Q: The target is an archaeal tRNA-splicing endonuclease, or possibly one domain of it: MQATLFDNRVIVWDAKHGSSLYREGFYGKPIGIRKPKDFNFEKPLELSLLETLYLVEKGRISVQTETGKELTREELLSIASQRYEGFNNLYLVYKDLRDKGYVVRPGMKFGANFAVYKYGPGIDHAPFLVHVMPLQAKIDPIEVVRAGRLSHSVKKKFIVAVINQSTGAIDYLMFSWVKF

The starting design is a 68-residue minibinder: SKLFSVESPTGTKLELYMDDDGEYWVVVSYKGHSIVQKLEPEEGNLITFKQLVDALNEAYEKIKKILQ

Structure prediction before any mutation:
Amino acid sequence: MQATLFDNRVIVWDAKHGSSLYREGFYGKPIGIRKPKDFNFEKPLELSLLETLYLVEKGRISVQTETGKELTREELLSIASQRYEGFNNLYLVYKDLRDKGYVVRPGMKFGANFAVYKYGPGIDHAPFLVHVMPLQAKIDPIEVVRAGRLSHSVKKKFIVAVINQSTGAIDYLMFSWVKF
Amino acid sequence: SKLFSVESPTGTKLELYMDDDGEYWVVVSYKGHSIVQKLEPEEGNLITFKQLVDALNEAYEKIKKILQ
């Protein structure tokens, strides 16, 4: 199936192809629908660059520019990396989780990089929130506790995917804390 | 007092404590065995994820050898 890259948006125009991707793994978001009620929507599907690169690597889609130029995986990675700082680290974690069979969606509304489901949104009770950090990133342990106390969320657990940028190794650390 | 805990997929758990003098201590446990060590912050009060990963891995490997 084919997707079109224009500006920094990737669209699967064929509604049957788009709904098939969404059914398969909750890839993308149907244009004009905030919360799809089922998998039978008749709208184009917008993919993130993370989803696009993954689906190209798996041979599930091909991507063309508006002028019909087919983009390679390498060209897509280059485009994404120029537009988004730290894209490659995000992609390494995205790919690792997808390869393990998880559904991986944007986590921005939760203040995280990813919202990760075993089966999918609307199926799982709640996602796991994943933050992506390099090994050398610093935290203040006291501020972690303070932030947890001031959070309006009742969640006291989150996952940090720690990237060794020199080896590509990923360590998944589940943080938890208690209020004073 | 305990600040937070961290668990790795191996089942190795790290608990970070701060004592009355403001010093950090970690208790890292795996399969009923524990190692306690002082954790020196890298900058002021700040620690790195590398320090947490290294503490988890070091304790896991040491305890694994004991259990052989």
């Amino acid at each position: 199936m084919q997707a079109t890259l224009f500006d920094n948006r990737v669209i699967v125009w064929d509604a049957k192809h788009g709904s098939s991707l969404y059914r398969e793994g909750f890839y993308g978001k149907p244009i004009g629908i905030r919360k799809p009620k089922d998998f039978n929507f008749e709208k184009p599907l917008e993919l993130s660059l993370l989803e696009t690169l993954y689906l190209v690597e798996k041979g599930r889609i091909s991507v063309q520019t508006e002028t019909g130029k087919e983009l390679t995986r390498e060209e897509l990675l280059s485009i994404a990396s120029q537009r988004y700082e730290g894209f490659n680290n995000l992609y390494l974690v995205y790919k690792d989780l997808r390869d393990k069979g998880y559904v991986v969606r944007p986590g921005m509304k939760f203040g995280a990089n990813f919202a990760v489901y075993k089966y999918g949104p609307g199926i799982d009770h709640a996602p796991f929130l994943v933050h992506v950090m390099p090994l050398q990133a610093k935290i203040d342990p006291i501020e972690v506790v303070r932030a947890g106390r001031l959070s309006h969320s009742v969640k006291k657990k989150f996952i940090v995917a720690v990237i060794n940028q020199s080896t590509g190794a990923i360590d998944y650390l589940m943080f938890s804390w208690v209020k004073f | 007092s305990k600040l937070f805990s961290v668990e790795s997929p191996t089942g190795t758990k790290l608990e970070l404590y701060m004592d009355d003098d403001g010093e950090y201590w970690v208790v890292v446990s795996y399969k009923g065995h524990s190692i306690v060590q002082k954790l020196e912050p890298e900058e002021g009060n700040l620690i790195t994820f590398k320090q947490l990963v290294d503490a988890l891995n070091e304790a896991y490997e040491k305890i694994k050898k004991i259990l052989q």

How does it sit?

A: Its first strand pairs with a target strand, binder S5 and E7 making backbone hydrogen bonds to target S176 and M174. Binder I47, F49 and K50 bond to the backbone of the target loop spanning L135 to I139, and F49 nestles among target M133, I139, V160, V162 and F175. All structures and binding outcomes here are computed, not measured.

Q: In the first trial, would T48D strengthen the binder's grip?

A: No, predicted binding stays roughly where it was. The binder's loop threonine rests against target Q136. Aspartate keeps that contact and reaches K138, without evident benefit. The starting design remains the template, the running best that each trial modifies.

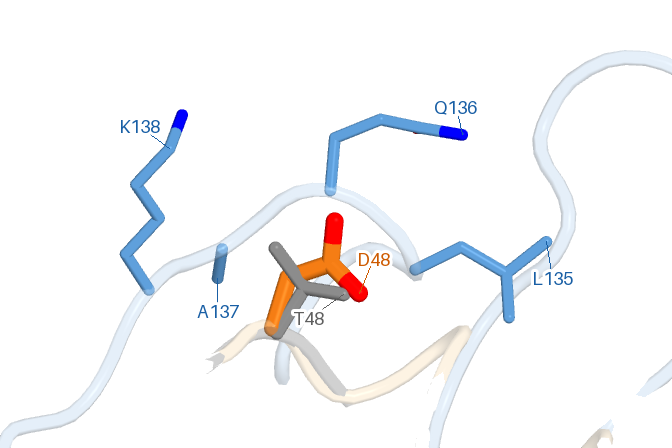
T48D beside target Q136 and K138, with the old side chain gray, the new one orange and target residues blue. In every panel, a dashed line is a polar contact in that particular model; the text goes by what most predictions agree on, which may be fewer bonds.

Q: What's the binding verdict on L3F/E7L/I47E?

A: Very unfavorable: predicted binding is far weaker, with no reliable placement on the target. In the template, binder L3 touches target P141 and V145, E7 pairs with M174, and I47 lies against I139 and P141. Putting a charge on that last hydrophobic patch is plausibly costly, but the three substitutions cannot be separated.

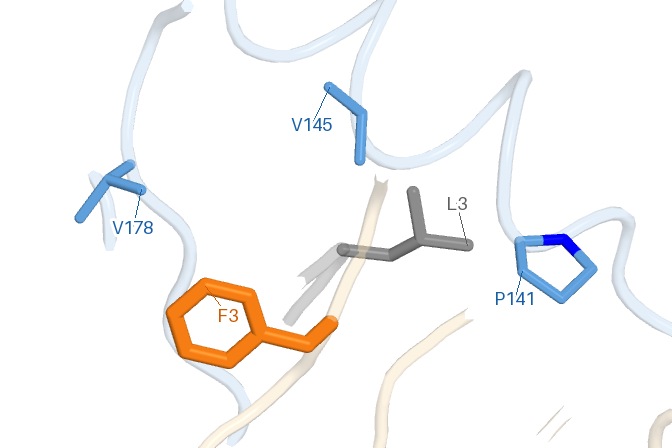
L3F overlaid on the template's pose, near target P141 and V145.

Q: What is the expected affinity change for L3W/E43W/K50W?

A: A large decrease, and the complex becomes uncertain. Binder E43 can no longer form its salt bridge with target K138, and bulky rings replace L3 beside V145 and K50 beside L135. Lost charge pairing or crowding could be responsible.

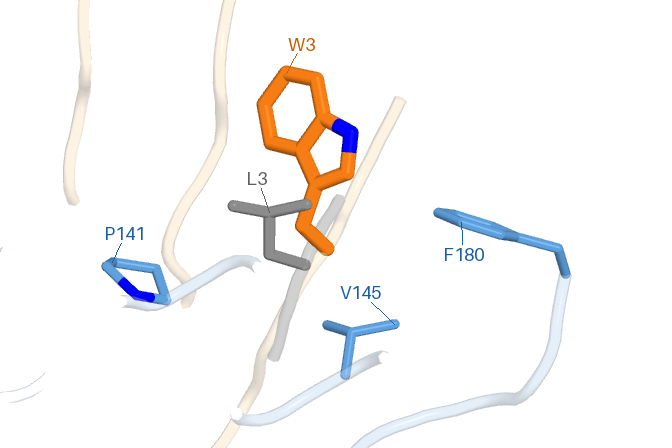
L3W overlaid on the template's pose, near target P141 and V145.

Q: Should I expect Y24F/E43D/N45Q to boost binding?

A: No, expect a steep decline, with no dependable pose. In the template, binder Y24 touches target P141, E43 pairs with K138, and N45 grazes I139 through P141. A shorter acid might miss K138, but these contacts do not explain such a loss from conservative substitutions.

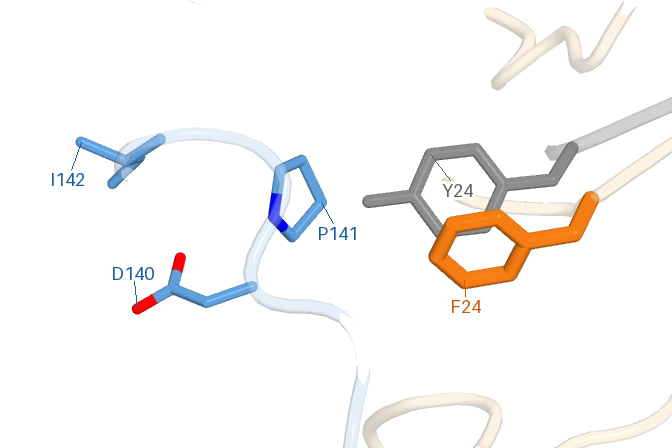
Y24F near target D140, P141 and I142.

Q: Tell me what N45R does to affinity for the target.

A: It raises predicted affinity. The binder's loop asparagine only brushes the target, whereas arginine forms a salt bridge with target D140 and lies against I142. Its length and positive charge appear to suit this acidic spot. N45R enters the template.

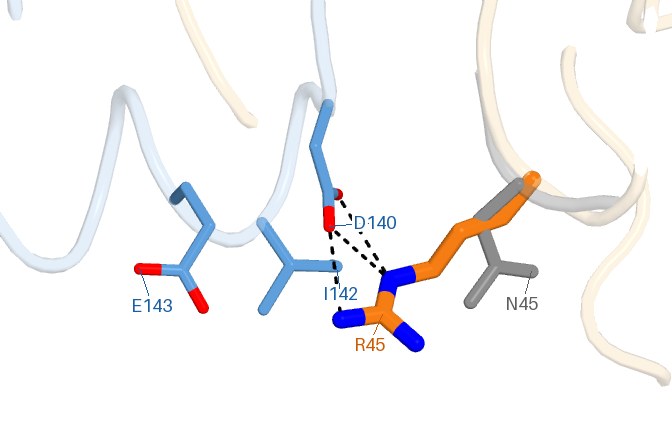
N45R with target D140, I142 and E143.

Q: Would L52R strengthen the grip?

A: No, it sharply weakens the modelled grip, leaving no trustworthy pose. L52, on the binder's helix, sits against target F175. Arginine probably brings a charge into hydrophobic packing that cannot accommodate it.

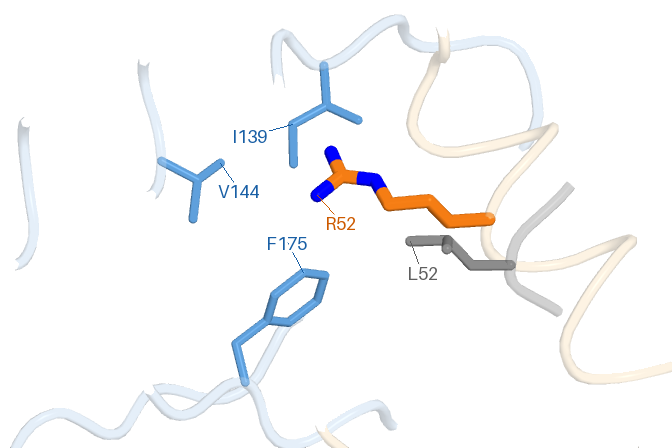
L52R overlaid on the template's pose, near target I139, V144 and F175.

Q: What's the verdict on K50R?

A: Indifferent: no real predicted change. Both residues touch target L135 and hydrogen-bond to it through the backbone, which this side-chain swap leaves intact. The template keeps lysine.

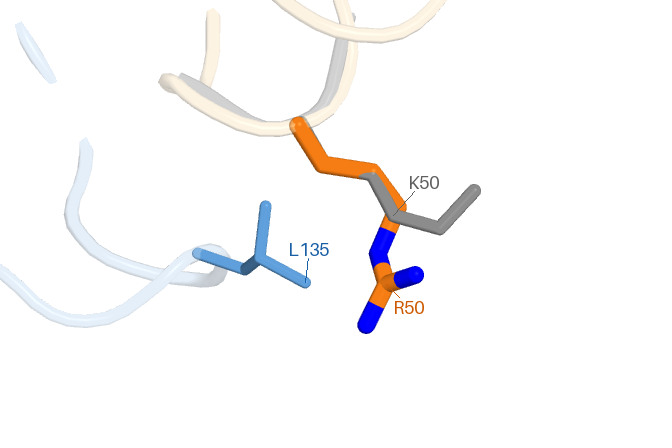
K50R beside target L135.

Q: What is the expected affinity change for V6A/F49M/L56M?

A: A decrease. Shrinking binder V6 loses target L173 while keeping F175. M49 occupies much the same pocket as phenylalanine and adds a backbone bond to L135, and M56 settles against L173, while binder R45 loses I142. A smaller strand residue and a flexible chain replacing a ring may pack less snugly, though neither is tested alone.

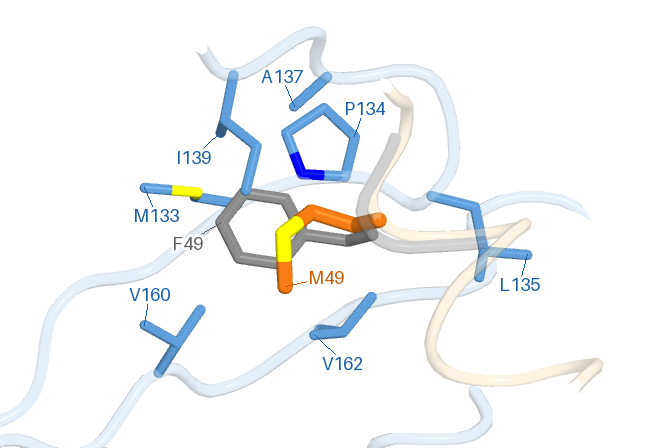
F49M among target M133, L135, I139, V160 and V162.

Q: Should I expect K2F to boost binding?

A: Yes, a boost is predicted. At the start of the binder's first strand, lysine touches only target V178, while phenylalanine spreads across W177, V178 and K179. Binder S5 also gains a hydrogen bond to the V178 backbone, and both S5 and E7 reach F180. The ring seems to steady the target's terminal stretch against the binder. K2F joins the template.

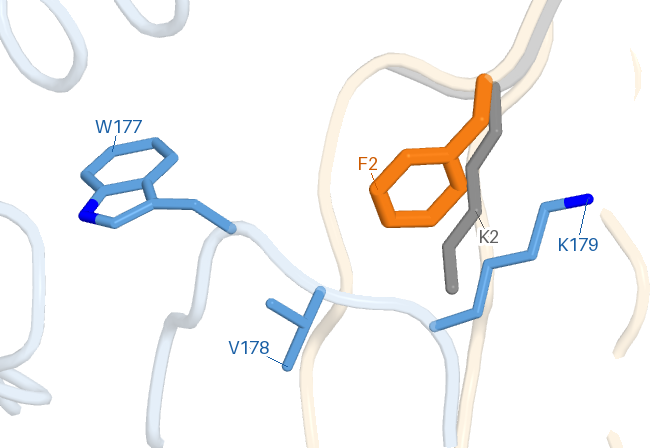
K2F with target W177, V178 and K179.

Q: Tell me what F4W/I47F/V53A does to affinity.

A: It lowers predicted affinity. Binder W4 adds contacts with target I139 and V145 and a hydrogen bond to the P141 backbone, and F47 keeps isoleucine's partners. But A53 gives up valine's packing against V162, D171 and L173, and binder L3, E15 and L16 each lose a contact. The larger rings may displace their neighbors, or alanine may leave a gap.

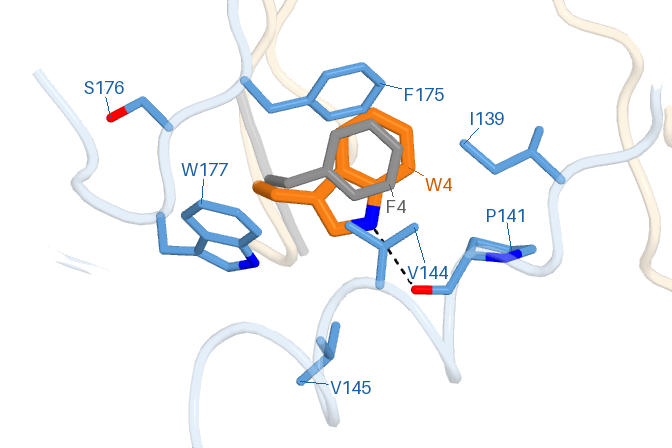
F4W among target I139, P141, V144, V145, F175 and W177.

Q: Would F49R strengthen the grip?

A: No, the predicted grip is far weaker, and the binder finds no convincing position. Its F49 fills the hydrophobic pocket lined by target M133, I139, V160, V162 and F175, where burying a charge is probably very costly.

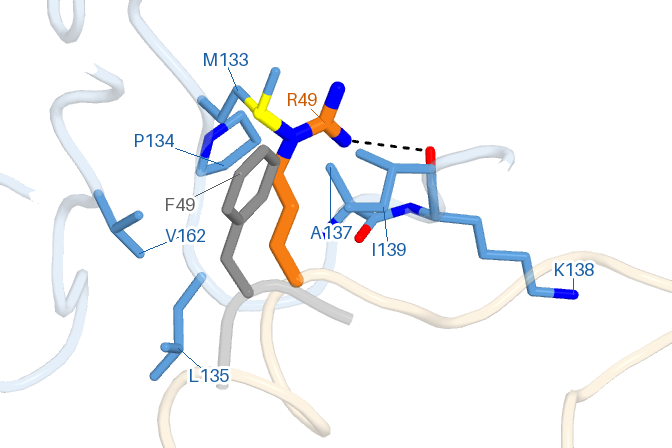
F49R near target M133, L135, I139 and V162.

Q: What's the verdict on S8A?

A: Indifferent: predicted binding holds about level. Binder S8 skims target Y172, and alanine skims Y172 and L173, so this strand position seems peripheral. Binder F4 loses W177 and V53 loses V162 without evident cost. The template is unchanged.

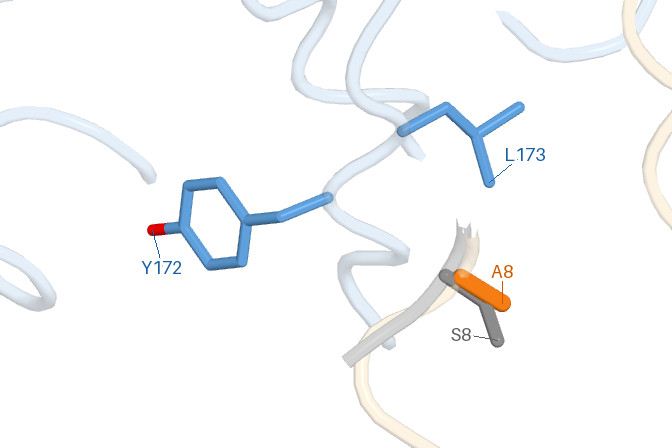
S8A near target Y172 and L173.

Q: What is the expected affinity change for P9I/L46I/V53Q?

A: None to speak of. Binder I9 withdraws from target Y172, I46 adds I139 to its contacts with K138 and D140, and Q53 trades valine's packing for a hydrogen bond to D171. Elsewhere, binder L52 gains I139, L3 and M18 lose I142, and F4 loses W177. Gains and losses may cancel, and the template stands.

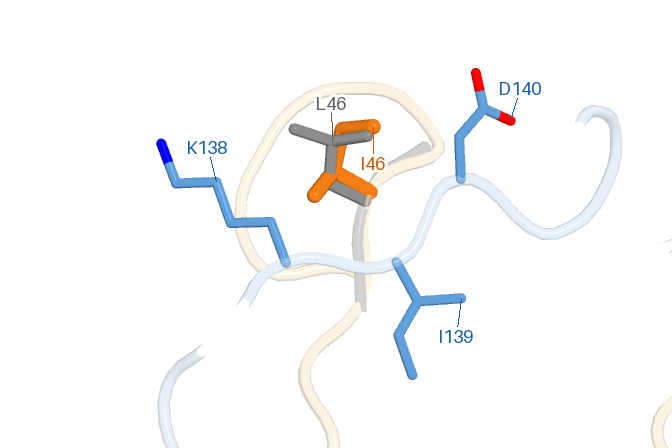
L46I beside target K138, I139 and D140.

Q: Should I expect S8A/K13I/L52I to boost binding?

A: Yes, a boost is predicted. Binder A8 only grazes target L173, while I13 and I52 keep their predecessors' partners, F180 and F175. Binder Y17 gains a hydrogen bond to K179, though F4 loses W177 and E15 loses F180. Isoleucine may suit an aromatic neighbor better than lysine does, but the contacts do not settle the cause. S8A alone changes little, which points to the other substitutions or the combination. All three enter the template.

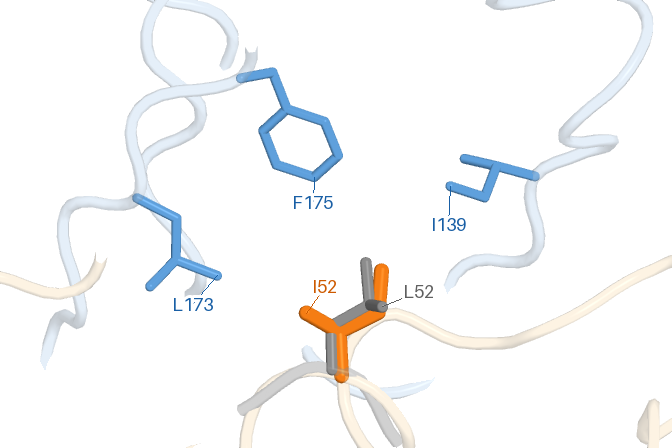
L52I near target I139, L173 and F175.

Q: Tell me what F2K does to affinity.

A: It lowers predicted affinity. The restored lysine holds no stable contact where the ring covers target W177, V178 and K179. Binder S5 loses its bond to V178, and S5 and E7 both leave F180. This reverses the gains seen with K2F, supporting the ring's role as an anchor, so F2 stays.

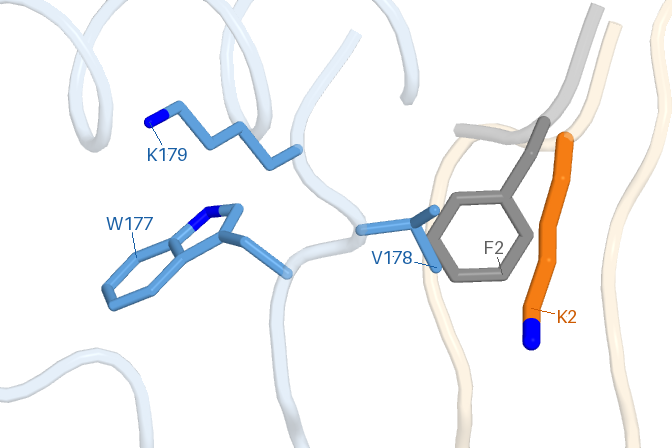
F2K near target W177, V178 and K179.

Q: Which design is best overall?

A: The one carrying K2F/S8A/K13I/N45R/L52I, with a confidently modelled interface and far stronger predicted binding than the start: SFLFSVEAPTGTILELYMDDDGEYWVVVSYKGHSIVQKLEPEEGRLITFKQIVDALNEAYEKIKKILQ

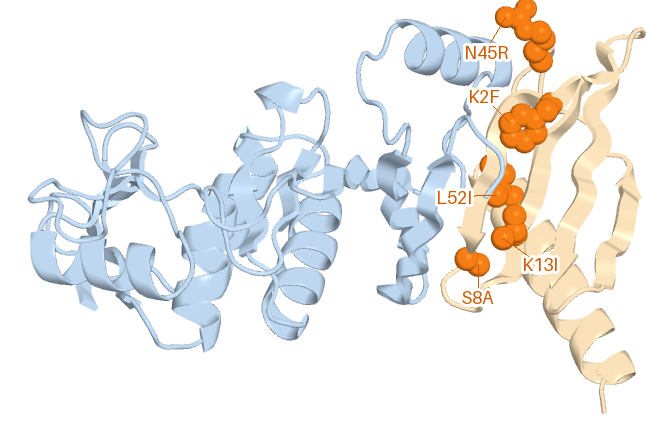
The final complex, with the target pale blue, the binder pale orange and side chains that differ from the start as orange spheres.

Q: What does this target want from a binder?

A: The predictions favor a hydrophobic center framed by backbone pairing with target M174, S176 and the L135 to I139 loop. In the binder, that means F49 in the pocket, an aliphatic residue at 52 against target F175, and nonpolar F4, V6 and I47 nearby. At the edges, they favor an aromatic ring at binder position 2 against target W177 through K179, and a long, positive side chain at 45 for target D140. The best design also keeps binder E43 paired with target K138 and places I13 against target F180, though neither is tested alone.

Binder positions 8, 48 and 50 tolerate the modest swaps tried. The predictions argue against arginine at 49 or 52 and lysine at 2. Less certainly, since these substitutions come in groups, they discourage extra bulk at 3, 4 and 47, a charge at 47, and shrinking 6 or 53 to alanine.